# Designing a minibinder for ribosomal-protein-alanine acetyltransferase

The target is ribosomal-protein-alanine acetyltransferase from Synergistales.

Target sequence: MELDLCSSADLEGICSVEEQSSVSPWPREVIGADLSGDSPYLYLCARAGDRILGFGTVLRKGKTSELANLAVLPEFRRRGVGSQLLAGLAEIAESLGSLRMNLYVRESNTGAAKLYRLFGFSVLGRHTGYYADGEDALVMEASLPLRLPDDGDGGYPPPG

Starting binder: MSKIIVPRHAIYEGMDSEERRFFNELVQMVVESGGSVELEVIPAGNGEYVINVRSKDPEVLARIAAFLAAYKDYFKSVKRVEIELE

Predicted complex (target, then binder):
């Protein structure tokens, strides 16, 4: 499995992963615009050969970057693909000048919040009514470089 | 090139298929403007959002404003639209 920056040539593969991993996939037009030229969004792809297994996206906001999306094909979940994408995005964000990474999670999604705490994220605040159904978001943030979970010699699973 | 900033987790999860279709048309219009337009969608609380469109080109802004006005009933969660001539 290889990690590299996505380009416009990857649009179909990214859309396919997004459609298979989300109940409300990002529209192709939005993803296409993100990949075309001088976008503040940056996409990282996880590949096996020509197949995109997952991708992640950060929105660059100066000294803070937002983790905007993290998607992995269902059959490749819990195999370290998501963790490697997160670590890779954090590395790239830091190399481009970010000091912090933030994200939004539903207040009700305690499982995701616990997972992000393992990477060094902590709750910074709450955004009232952030989601279209009226649910609040927890705003979580981590300093860069990102702290990776310490599983010792069994940390991240080997690539695929 | 055109900038399109949309907070996906807040916006798309709440759109029905019809609102998404017209929002996608808006995005396409912005892309087709050839880099002259910035589109930003900002959560405004209570499941609503603000659409902000900025450009130095008054003709492209007029076309986008006309589109948003013509299809305003399909943008169900829009609190307001802000059009800015730079």

All structures and binding outcomes here are predictions from modelled complexes, not measurements.

## The binder's N-terminus and first two helices

Q: Will Arg8Tyr/Ala10Val let the binder engage the target more strongly?

A: No, the prediction is weaker binding. In the parent (the best design so far), helix 1 sets Arg8 against target Trp26, while Ala10 touches target Tyr130 and makes a backbone hydrogen bond with Ala132. The variant has no reliable pose, and either mutation could be responsible.

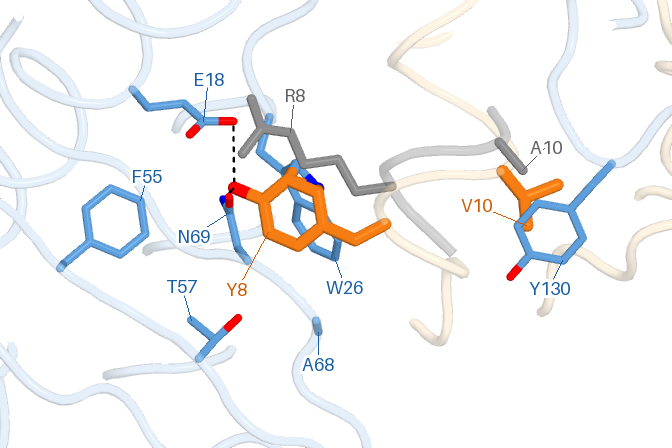
Arg8Tyr/Ala10Val near target Trp26 and Tyr130, with old side chains gray, new ones orange and target residues blue. The close-ups each come from a single predicted structure, whose polar contacts are dashed; the discussion ignores those that don't recur across predictions.

Q: Does Arg20Leu make a better or a worse binder?

A: Neither; predicted binding stays comparable, and the parent remains. Arg20, in helix 2, hydrogen-bonds to the backbone of target Pro25, which leucine's side chain cannot do. That bond may be dispensable, though the variant's placement is uncertain.

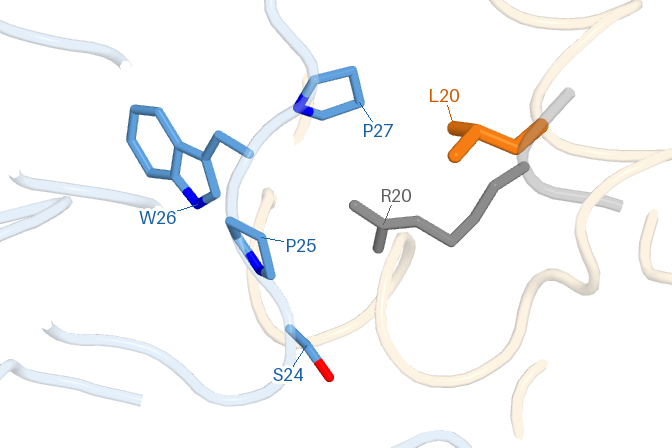
Arg20Leu near target Pro25 and Trp26.

Q: Is Met1Gly a favourable change for binding?

A: Yes, it is predicted to be favourable and is carried forward. The terminal methionine only grazes target Asp38, and glycine makes no lasting contact. Elsewhere, binder Tyr49 now packs against target Ala132 and hydrogen-bonds to the backbone of Tyr130 and Ala132. The local contacts do not explain this distant gain.

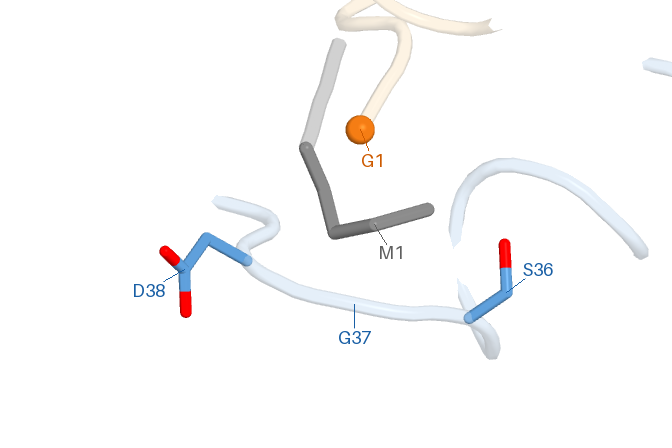
Met1Gly near target Gly37 and Asp38.

Q: If we make Tyr12His/Asn24Tyr, do we lose affinity?

A: Yes, predicted affinity falls. Tyr12 in helix 1 and Asn24 in helix 2 both rest on target Pro27, and Tyr12's backbone also bonds to target Ser24. A smaller ring at 12 or added bulk at 24 could spoil that fit, but the variant yields no dependable pose to check.

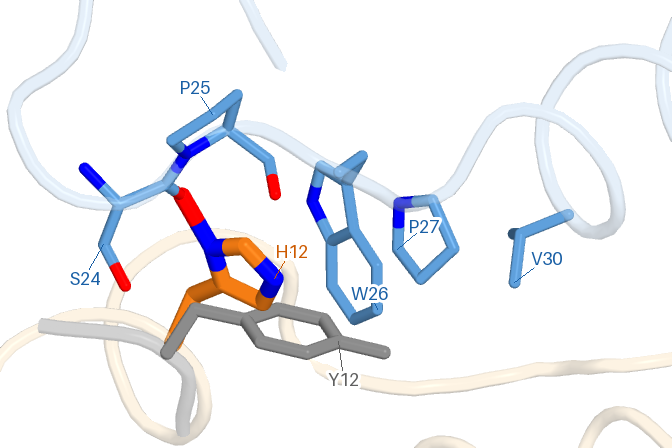
Tyr12His near target Ser24, Trp26 and Pro27.

## The binder's strands and position 31

Q: Will Ile4Leu/Tyr49Ile strengthen the hold on the target?

A: No, the modelled hold is far weaker, with no trustworthy pose. Ile4, in strand 1, only brushes target Ala33, Asp34 and Tyr41. Tyr49, in strand 3, hydrogen-bonds to the target backbone at Tyr130 and Ala132, which isoleucine's side chain cannot do. That makes it the likelier cause, although it is not tested alone.

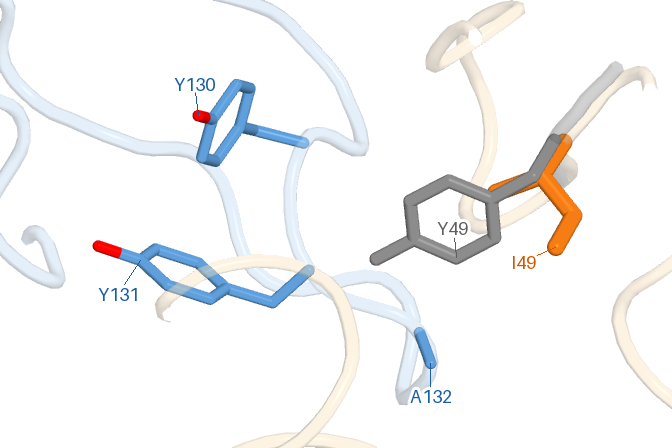
Tyr49Ile near target Tyr130, Tyr131 and Ala132.

Q: Is the binder better or worse with Val31Lys?

A: It is predicted to be a much worse binder. Val31, in helix 2, packs against target Glu29. Lysine might seem a natural partner for that acid, yet no convincing pose emerges. The site may need compact nonpolar packing more than an opposite charge.

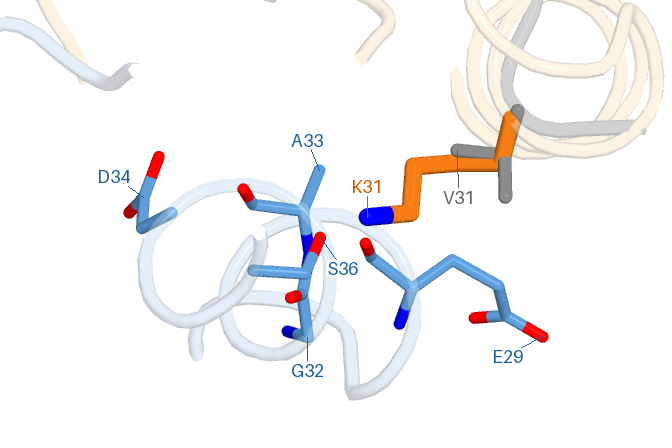
Val31Lys, with the variant laid onto the parent's pose, near target Glu29 and Ala33.

Q: Does Val31Ile favour binding?

A: Yes, the prediction is favourable, and this becomes the parent. Isoleucine keeps the contact with target Glu29 and reaches Val30, suggesting that a little more hydrophobic bulk fits. Binder Tyr12 also gains target Trp26, although binder Glu13 loses its salt bridge to Arg106 and other helix 2 packing recedes.

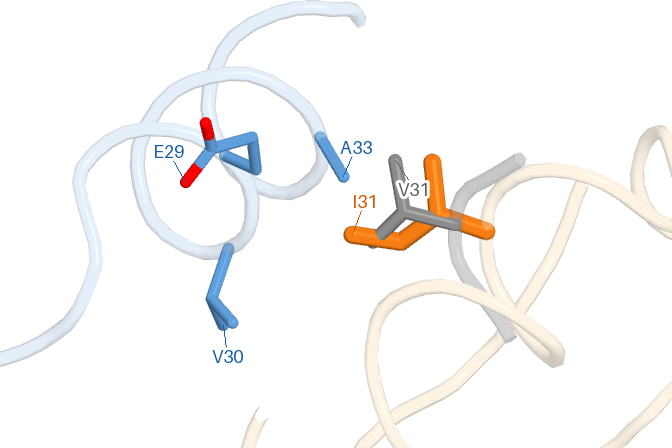
Val31Ile near target Glu29, Val30 and Ala33.

## Facing target Gly129 and Tyr130

Q: Does Asn46Leu cost affinity?

A: Yes, computed affinity falls sharply, and the pose becomes uncertain. Asn46 lies in a binder loop and pairs backbone to backbone with target Gly129. Asparagine readily adopts turn shapes that leucine disfavours, so it may hold this loop in position.

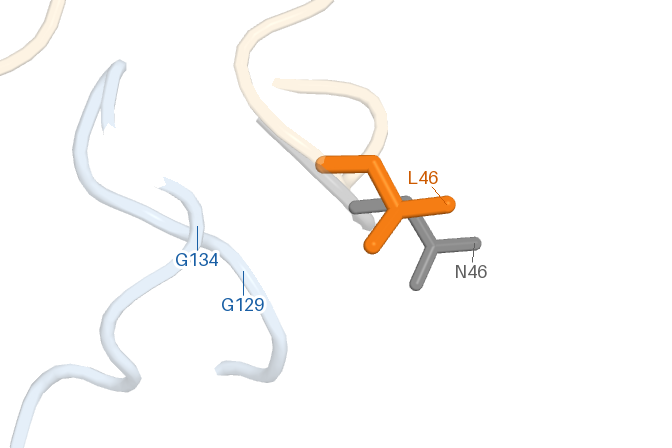
Asn46Leu near target Gly129 and Gly134.

Q: Will Pro43Asn let the binder engage more strongly?

A: No, it is predicted to engage less strongly. In strand 2, asparagine keeps proline's packing on target Tyr130 and adds a hydrogen bond to its backbone. Other contacts appear too, including the salt bridge from binder Glu13 to target Arg106, while binder Tyr12 leaves Trp26. These changes do not clearly explain the decline.

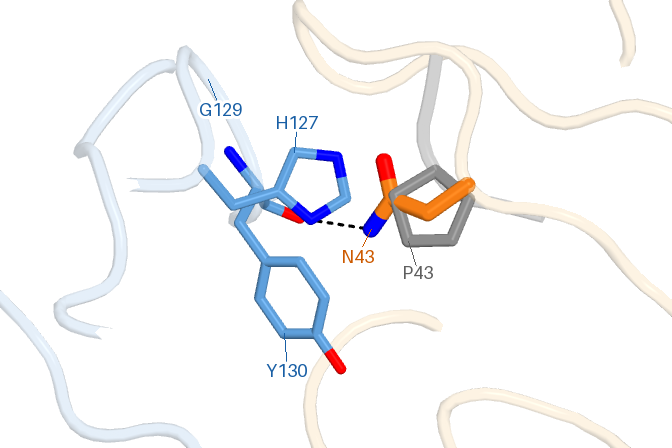
Pro43Asn near target His127, Gly129 and Tyr130.

## Around target Trp26 and Tyr41

Q: Does Val6Phe/Gln28Lys give a better or a worse binder?

A: A better one, by prediction, and both mutations are kept. Loop residue 6 trades packing on target Trp26 for a hydrogen bond from its own backbone to Tyr41. In helix 2, Gln28 only skims target Glu29, and lysine finds no steady partner. Binder His9 shifts from target Asn69 to Glu18 and Ser22, while binder Ala10 loses its bond to Ala132. Neither mutation can be credited alone.

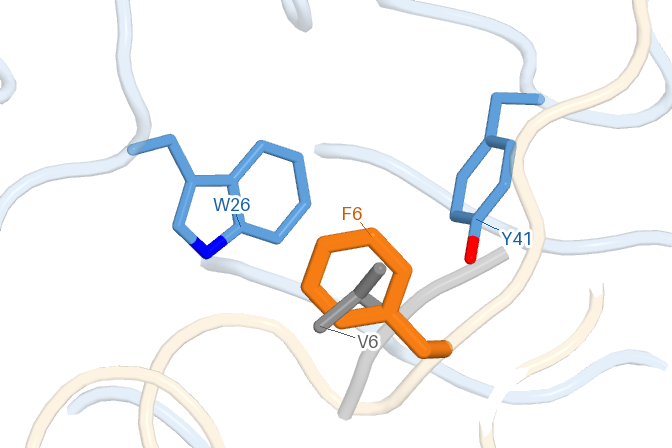
Val6Phe near target Trp26 and Tyr41.

Q: Is Arg8Asp/Ile31Phe favourable for binding?

A: No, it is predicted to be highly unfavourable and has no reliable pose. In this parent, Arg8 lies against target Trp26, Val30 and Tyr41, hydrogen-bonds to Tyr41 and forms a salt bridge with Asp34. Aspartate is shorter and would face a like charge. Phenylalanine may also crowd target Glu29 and Ala33, where Ile31 sits.

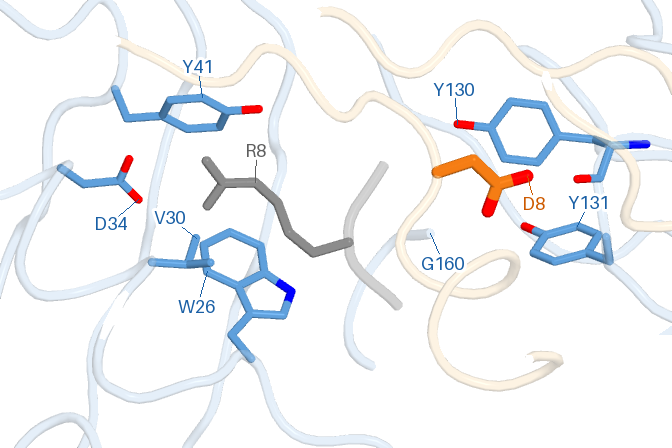
Arg8Asp, with the variant laid onto the parent's pose, near target Trp26, Asp34 and Tyr41.

## Helix 1 and the surrounding contacts

Q: If we make Glu13Asp/Pro43Asn, is affinity lost?

A: No, predicted affinity rises, and this is the new parent. The shorter Asp13 gives up the salt bridge to target Arg106, while Asn43 packs on target His127 and Tyr130 and bonds to the Tyr130 backbone. Binder Ala10 regains its bond to target Ala132, and binder His9 bonds to Ala68 and Asn69. Since Pro43Asn alone fared worse in an earlier parent, its value may depend on Asp13 or the intervening mutations.

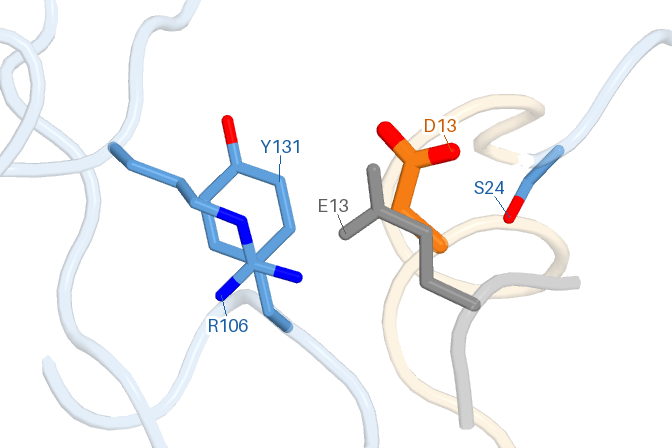
Glu13Asp near target Ser24, Arg106 and Tyr131.

Q: Will Tyr12Phe tighten binding?

A: No, modelled binding is far weaker. The ring still packs on target Trp26 and Pro27, but the hydrogen bond from residue 12's backbone to target Ser24 disappears. The mutation removes only a hydroxyl, so its effect on that bond is presumably indirect, and the contacts do not fully explain so large a drop.

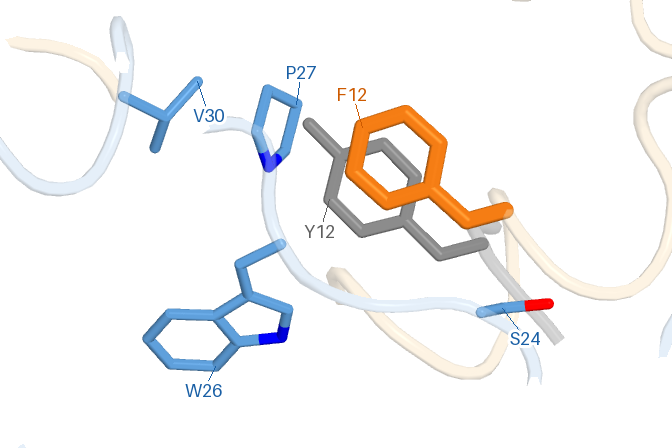
Tyr12Phe near target Ser24, Trp26 and Pro27.

Q: Does Ala10Pro/Tyr12Phe improve or worsen the binder?

A: The predicted binder is far worse, with no dependable pose. Tyr12Phe is already costly alone. Ala10 nestles against target Tyr130 and Tyr131 and pairs with the Ala132 backbone, an arrangement that proline's rigid ring could also disturb.

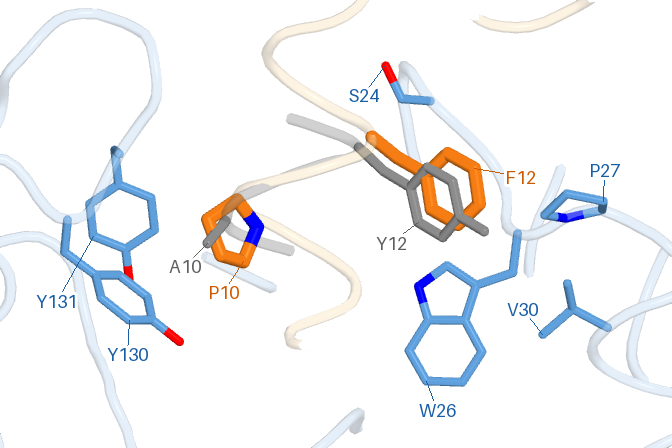
Ala10Pro/Tyr12Phe near target Trp26, Pro27, Tyr130 and Tyr131.

Q: Is Asn24Leu/Asn46Leu a favourable change?

A: No, the computed effect is very unfavourable. Leu24 packs on target Pro27, which Asn24 now scarcely reaches. However, residue 46 loses its backbone bond to target Thr128, keeping that to Gly129, and binder Tyr12 lets go of target Ser24 and Trp26. The result agrees with the earlier cost of Asn46Leu alone.

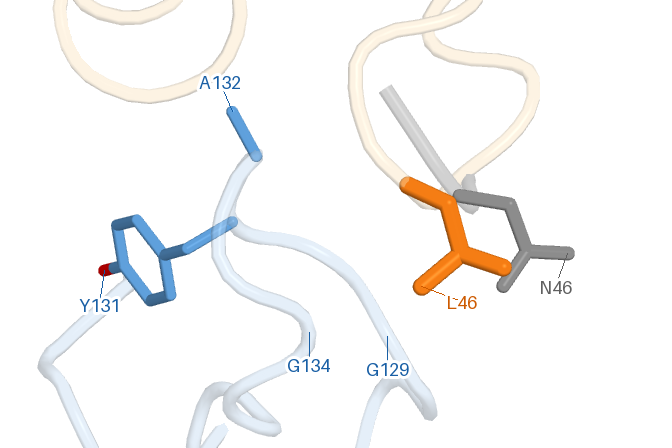
Asn46Leu, with the parent laid onto the variant's pose, near target Gly129 and Ala132.

Q: Do we lose affinity with Ala10Pro alone?

A: Yes, predicted affinity drops steeply. Proline still touches target Tyr130 and Tyr131, but it has no backbone NH, and the bond to Ala132 is gone. Binder His9 also leaves target Ala68 and Asn69 for other partners, and binder Tyr12 loses Ser24, suggesting that helix 1 shifts.

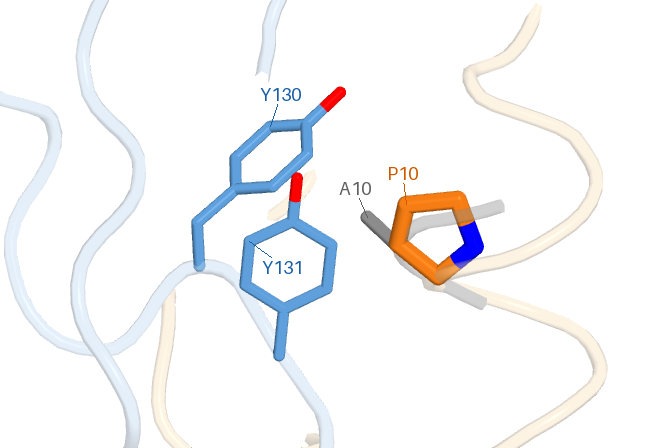
Ala10Pro near target Tyr130 and Tyr131.

Q: Will Phe6Met/Asn24Leu let the binder engage more strongly?

A: No, far less strongly in the prediction. Met6 keeps the backbone bond to target Tyr41, and Leu24 packs on Pro27. Yet binder His9, Ala10 and Tyr12 lose contacts with target Ala68, Ala132 and Trp26, respectively. Helix 1 appears to be unseated, though either mutation could be the cause.

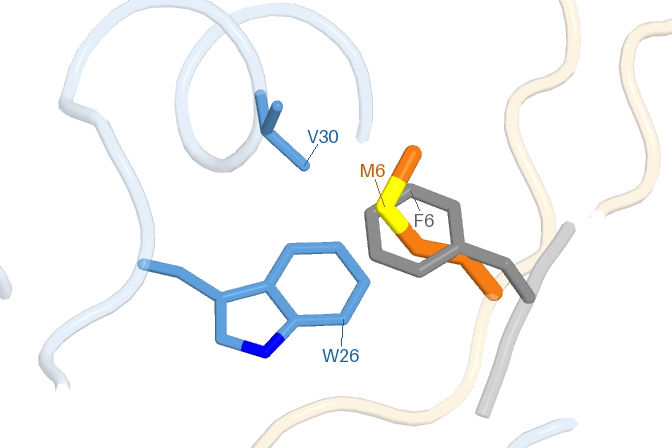
Phe6Met near target Trp26 and Val30.

## What this target wants from a binder

The best design carries Met1Gly/Val6Phe/Glu13Asp/Gln28Lys/Val31Ile/Pro43Asn. It is predicted to bind far better than the starting binder, with a confidently modelled interface.

Final binder: GSKIIFPRHAIYDGMDSEERRFFNELVKMVIESGGSVELEVINAGNGEYVINVRSKDPEVLARIAAFLAAYKDYFKSVKRVEIELE

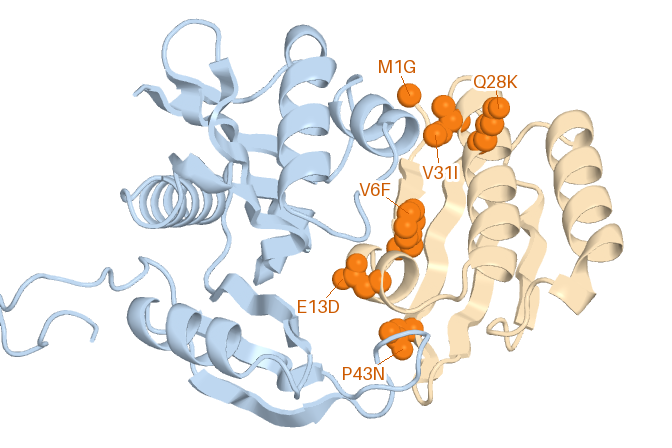
The whole final complex, with the target pale blue, the binder pale orange and side chains that differ from the start as orange spheres.

The predictions favor a well-seated helix 1. That means a long, positive Arg8 by target Trp26 and Asp34, His9 bonding to target Ala68 and Asn69, a small Ala10 with its backbone free to pair with target Ala132, and tyrosine at 12 against target Trp26 and Pro27.

Along the target's stretch from His127 to Asp133, they favor hydrogen bonds to the backbone, made by binder Gly14, Asn43, Asn46, Gly47 and Tyr49. Asn43 is supported only alongside the other retained mutations. Elsewhere, binder Ile5 packs on target Pro40 and Leu59, the Phe6 backbone bonds to target Tyr41, and position 31 suits a branched hydrophobic side chain beside target Glu29 and Ala33.

The predictions argue against proline at 10, phenylalanine at 12, lysine at 31 and leucine at 46. Replacing Arg8, Asn24 or Tyr49 also looks risky, though each is tested only in combination. A new contact is not enough if it comes at the expense of those that hold helix 1 in place.